# Mutating a minibinder against a Triparma ankyrin repeat protein

The target was an ankyrin repeat protein from Triparma, possibly a single domain of it.

Target sequence: MYSYITSISPYKHLKGNKRQGKTPLHYAARYGRLEMCEFLKEQFGKVKSNDGTTAVMMACFGGSVECAECLWYDGCLDETNDYGCSLLHFAGLSKDVSIVRWLDSRPNVDWCKRQKGGHSSIDKAAIQGWREGIEVMWKGEEIDLTKTWKGGEEGRKWLVEKGLIVDDKDKDDKR

Starting binder sequence: MEEEAIKKLEELYKEFEENPGKIFEVLDGFVKILKKNGSKKVAEKAVELLAKMIEVVEDDEESLVAAKALYEKAKKLAAQ

Every structure and binding outcome here was predicted by computer, and nothing was measured.

## Round 1: D59→R

The binder's D59, in a loop, rested against the target's Y11 and L14. With D59→R, the predicted grip on the target was looser than that of the baseline, the best design so far. The variant could not be placed reliably. Arginine is longer and oppositely charged, and either difference may have unsettled the loop.

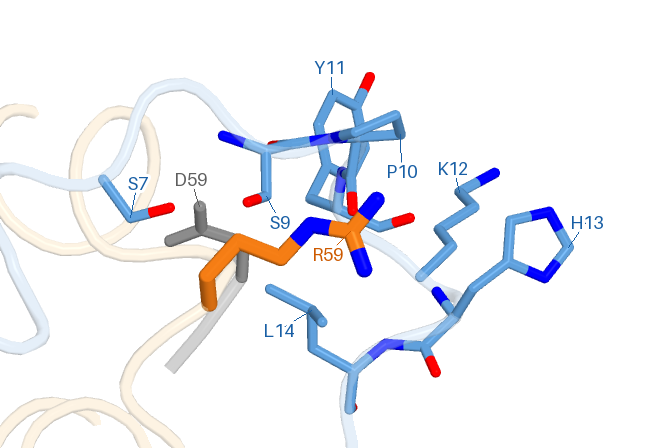
D59→R overlaid on the earlier pose near target Y11 and L14, with the old side chain gray, the new one orange and target residues blue. Dashes in these pictures mark polar contacts in a single prediction; some don't hold up in repeat predictions, and the text doesn't count them.

## Round 2: S63→D

The binder's S63, in helix 4, had no consistent contact with the target. The expected effect of S63→D on affinity was detrimental. No dependable binding arrangement emerged, and the contacts did not reveal why.

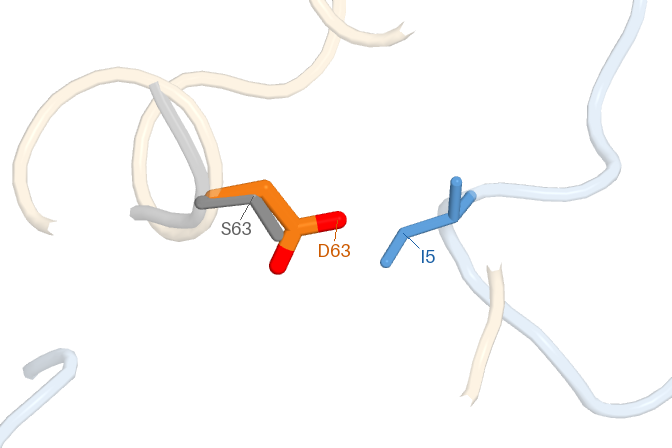
S63→D overlaid on the earlier pose, with target I5.

## Round 3: K32→N

The binder's K32, in helix 2, lay against the target's E35. If tested, K32→N should come out behind the baseline. The binder's position became uncertain, perhaps because asparagine lacks the reach and positive charge that suit a neighboring glutamate.

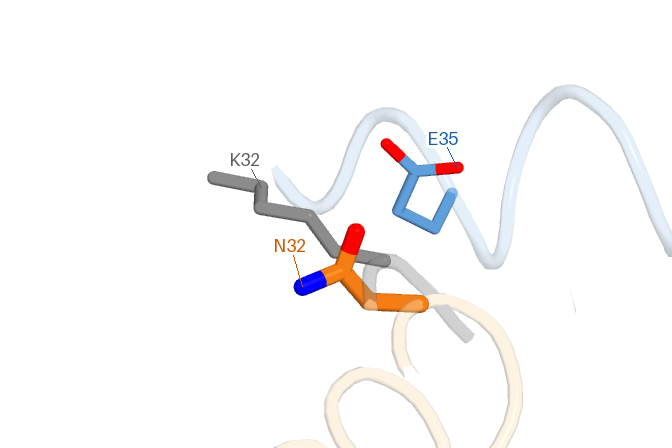
K32→N beside target E35.

## Round 4: K35→E

The binder's K35, also in helix 2, formed salt bridges with the target's E35 and E38. The computed effect of K35→E was unfavorable for binding. The model found no trustworthy placement. Setting an acid beside these acids probably turned attraction into repulsion.

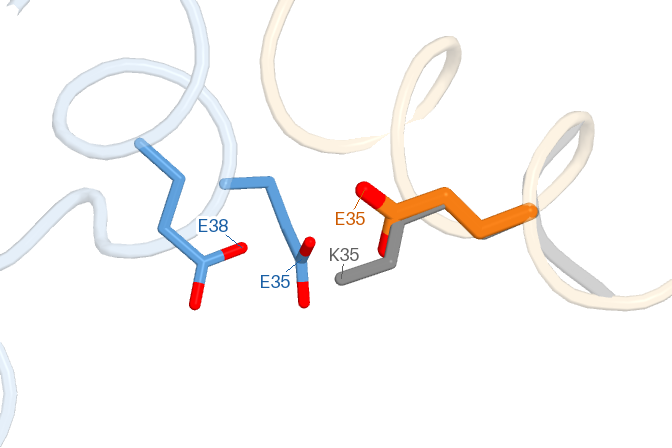
K35→E overlaid on the earlier pose, with target E35 and E38.

## Round 5: E25→R, E62→Y and L70→H

The binder's E25 touched target R33, its E62 touched target Y27, and its L70 touched target F39. Together, E25→R, E62→Y and L70→H made predicted binding weaker, and the complex was left poorly defined. Like charges near R33, added bulk near Y27 or a more polar partner for F39 could each have hurt, but their effects could not be separated.

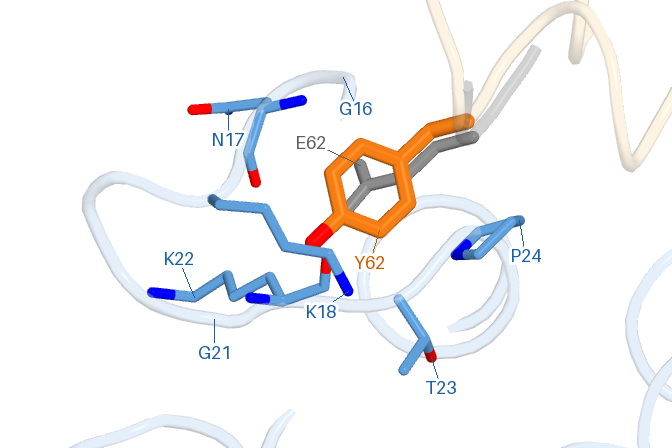
E62→Y overlaid on the earlier pose, near target K18, K22 and P24.

## Round 6: D28→Q

The binder's D28, in helix 2, contacted the target's R33, E35 and M36 and hydrogen-bonded to the backbone of the latter two. With D28→Q, modelled binding deteriorated, and the binder had no clear seat. A short aspartate is well suited to accepting hydrogen bonds from backbone amides, and the longer, neutral glutamine probably could not reproduce that fit.

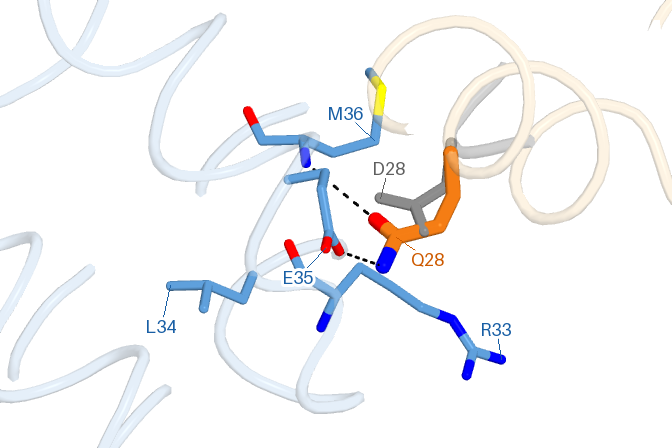
D28→Q beside target R33, E35 and M36.

## Round 7: E62→A

The binder's E62, in helix 4, leaned on the target's Y27. The E62→A variant's predicted grip was far tighter, and it became the baseline.

A62 still touched Y27, while the binder shifted and its A66 gained contact with target P24. Removing a long, charged side chain probably let the helix settle against this largely nonpolar surface. A smaller residue can make a better interface.

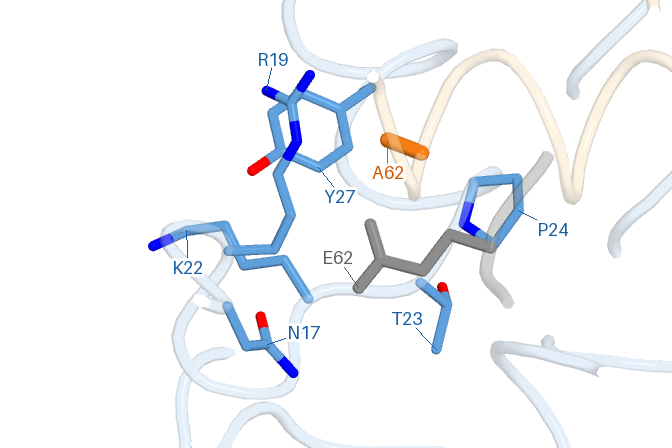
E62→A near target P24 and Y27.

## Round 8: V31→N

In the new baseline, the binder's V31 sat against the target's E35 and F39. The expected effect of V31→N on affinity was severely detrimental. No credible arrangement remained. Asparagine is similar in size to valine but polar, so the position probably needed a hydrophobic surface beside F39.

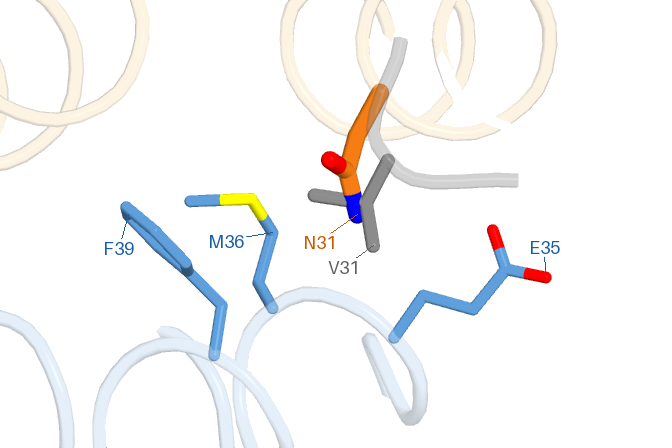
V31→N near target E35, M36 and F39.

## Round 9: L27→F, K35→R and K73→Y

The binder's L27 met target M36, its K35 paired with target E35 and E38, and its K73 met target F39. The combination of L27→F, K35→R and K73→Y was predicted to fall behind the baseline.

Each new residue kept the same partners, including the salt bridges, although the binder moved. The bulkier groups may have fitted less comfortably, but no single mutation could be blamed.

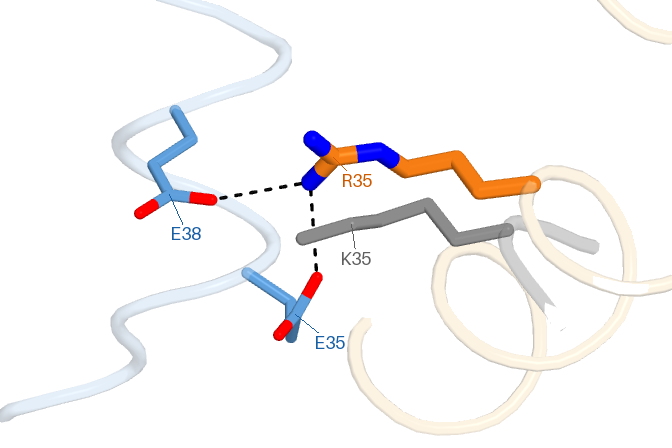
K35→R beside target E35 and E38.

## Round 10: A69→L

The binder's A69, in helix 4, touched the target's F39. The computed effect of A69→L was highly favorable for binding, and the mutation joined the baseline.

The binder repositioned, and L69 reached Q43 and F44 as well as F39. Leucine probably filled hydrophobic space by the phenylalanines that alanine had left empty.

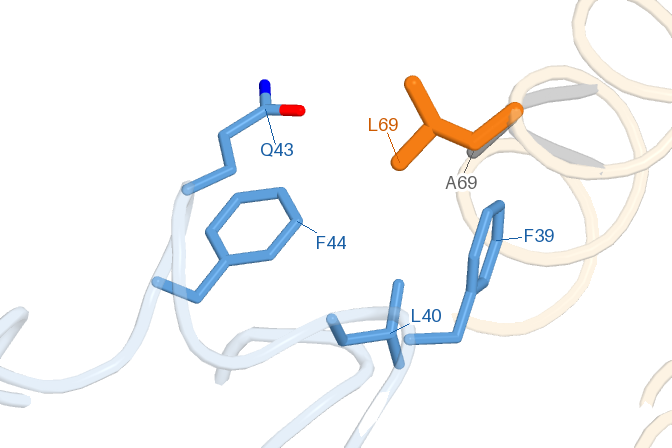
A69→L with the old binder overlaid on the new pose, near target F39, Q43 and F44.

## Round 11: K73→Y

The binder's K73, in helix 4, lay along the target's F39. On its own, K73→Y made predicted binding weaker.

Y73 still met F39, but the binder shifted. Its D60 lost a salt bridge to target R19, its A66 left target P24, and its L69 left target Q43. In this setting, accommodating the ring may have cost more than it returned.

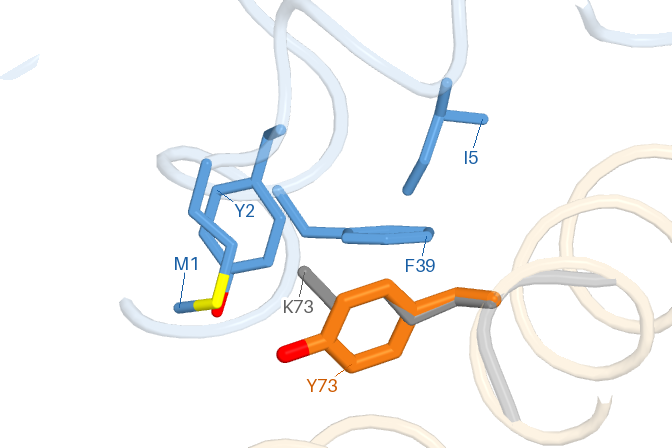
K73→Y with the old binder overlaid on the new pose, near target Y2, I5 and F39.

## Round 12: E72→L

The binder's E72, in helix 4, made no lasting target contact. With E72→L, modelled binding held roughly steady, and the baseline was unchanged.

L72 found no partner either, so its hydrophobic surface presumably had nothing to offer. The binder moved and lost the salt bridge from its D60 to target R19, suggesting that this pairing was dispensable.

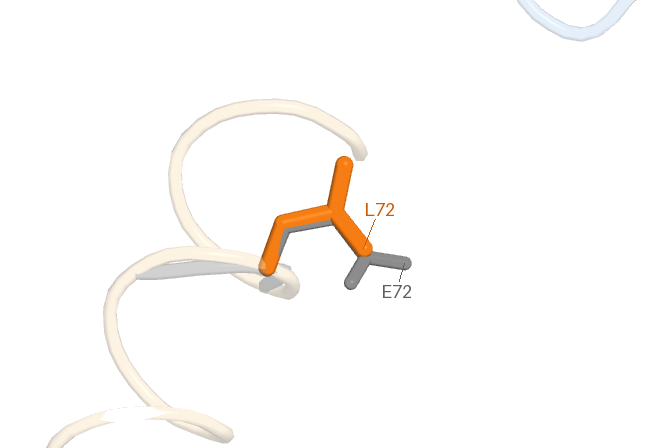
E72→L with the old binder overlaid on the new pose, and no target residue close enough to draw.

## Round 13: F24→Y, K68→R and K73→Y

The binder's F24, in helix 2, nestled against the target's P24, Y27, A28 and Y31. Its K68 had no regular partner, and its K73 touched target F39. With F24→Y, K68→R and K73→Y, the predicted grip was tighter, and all three were carried forward.

Y24 and Y73 kept their predecessors' partners, and R68 reached target Y11. The binder shifted, giving up the D60 bridge to target R19 and the L69 contact with target Q43. This round could not assign credit, although K73→Y alone had been unfavorable.

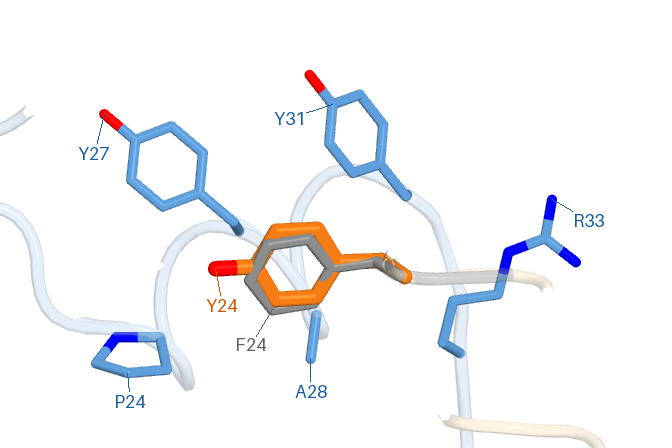
F24→Y with the old binder overlaid on the new pose, near target P24, Y27, A28 and Y31.

## Round 14: Y24→F

The binder's Y24 rested on the target's P24, Y27, A28 and Y31. The expected effect of the reversal Y24→F on affinity was detrimental, so tyrosine stayed.

F24 touched the same residues. This comparison isolated the hydroxyl as useful in this design, perhaps through a polar interaction, though the contacts did not show how.

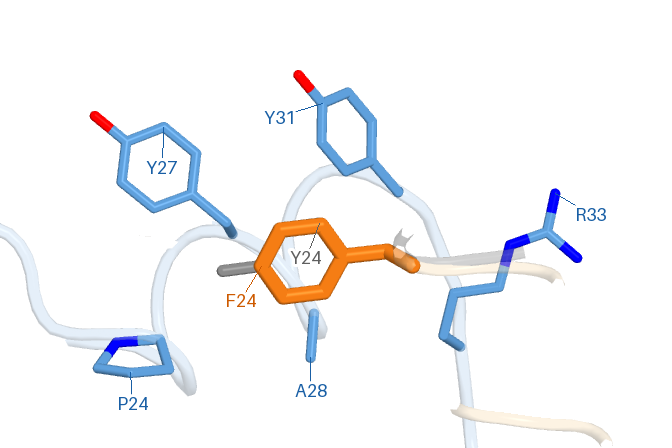
Y24→F near target P24, Y27, A28 and Y31.

## Round 15: L69→Y

The binder's L69 now contacted the target's F39 and F44. If tested, L69→Y should come out far behind the baseline.

Y69 kept those partners and added Q43, but the binder was displaced. With alanine apparently too small, tyrosine was probably too large or too polar. Touching more residues did not mean fitting better.

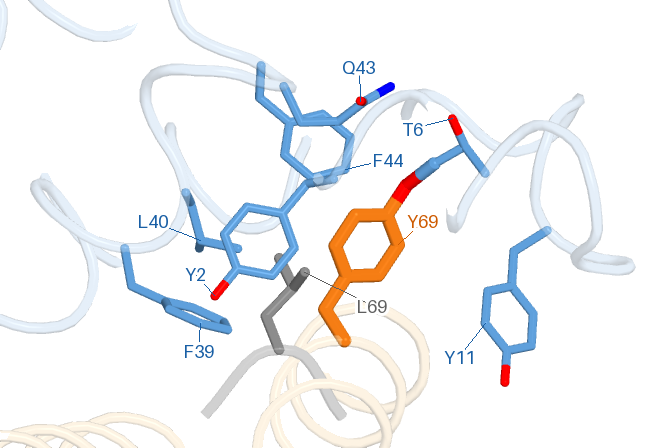
L69→Y near target F39, Q43 and F44.

## Round 16: E58→K

The binder's E58, in a loop, had no persistent target contact. The computed effect of E58→K was about neutral for binding, and it was not kept.

K58 also stayed clear of the target, which probably explains why reversing the charge mattered little. The binder's R68 lost contact with target Y11 at no evident cost.

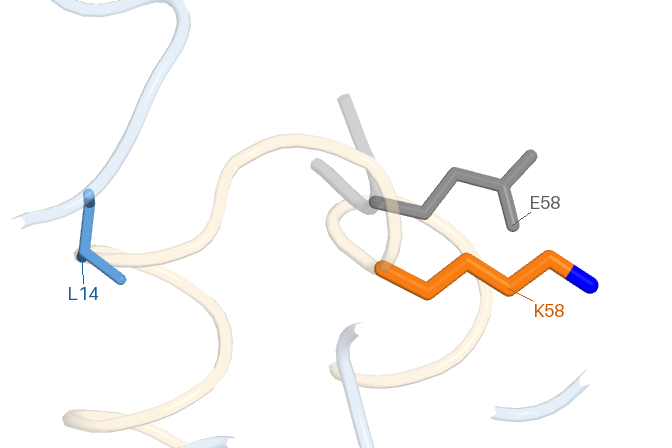
E58→K near target L14.

## Round 17: I23→F

The binder's I23, in helix 2, did not consistently touch the target. I23→F made predicted binding weaker.

F23 made no steady contact either, but the binder's Y24 lost target P24 and its R68 lost target Y11. The larger ring may have disturbed the binder's own packing and, through it, the interface.

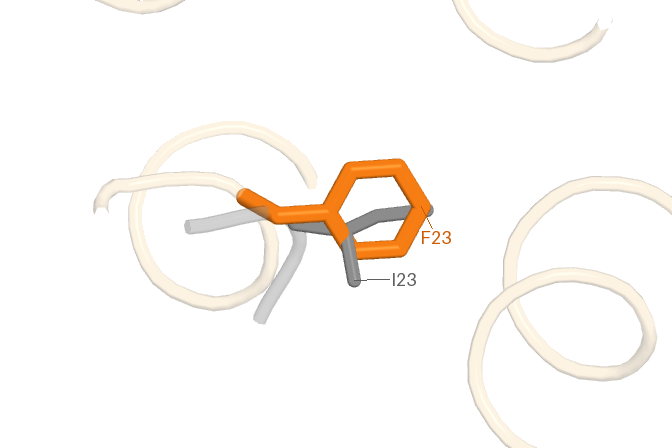
I23→F, with no target residue close enough to draw.

## The best design and what the predictions favor

The best design came from round 13 and carried F24→Y, E62→A, K68→R, A69→L and K73→Y. It was predicted to bind far better than the starting design, with a confidently modelled interface.

Final binder sequence: MEEEAIKKLEELYKEFEENPGKIYEVLDGFVKILKKNGSKKVAEKAVELLAKMIEVVEDDEASLVAARLLYEYAKKLAAQ

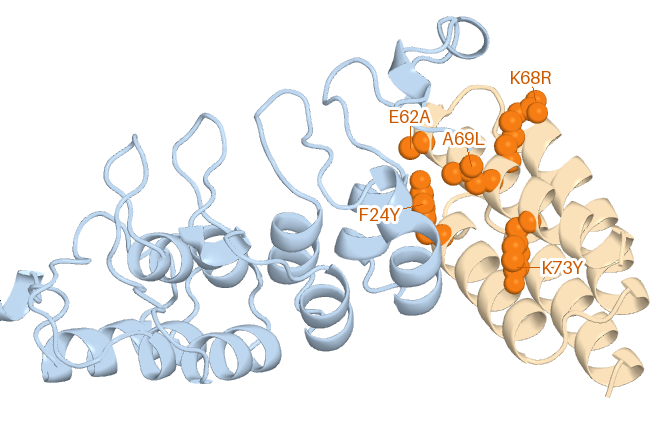
The whole final complex, with the target pale blue, the binder pale orange and side chains that differ from the start shown as orange spheres.

Binder helices 2 and 4 carried the interface. Around target F39 and F44, the predictions favored hydrophobic side chains of moderate size, notably binder V31 and L69, with L70 alongside. Around target P24 and Y27, they favored tyrosine at binder position 24 and a small alanine at 62. Binder R68 and Y73 belonged to the best design, but neither was shown to help individually.

Near target R33 through E38, the predictions favored keeping binder D28 for its backbone hydrogen bonds, and K32 and K35 for positive charge beside the target's glutamates.

The substitutions to avoid were a polar residue at binder position 31, an acid at 35 or 63, arginine at 59, and a bulky ring at 23 or 69. Changes at 58 and 72, which made no steady target contact, offered no predicted gain.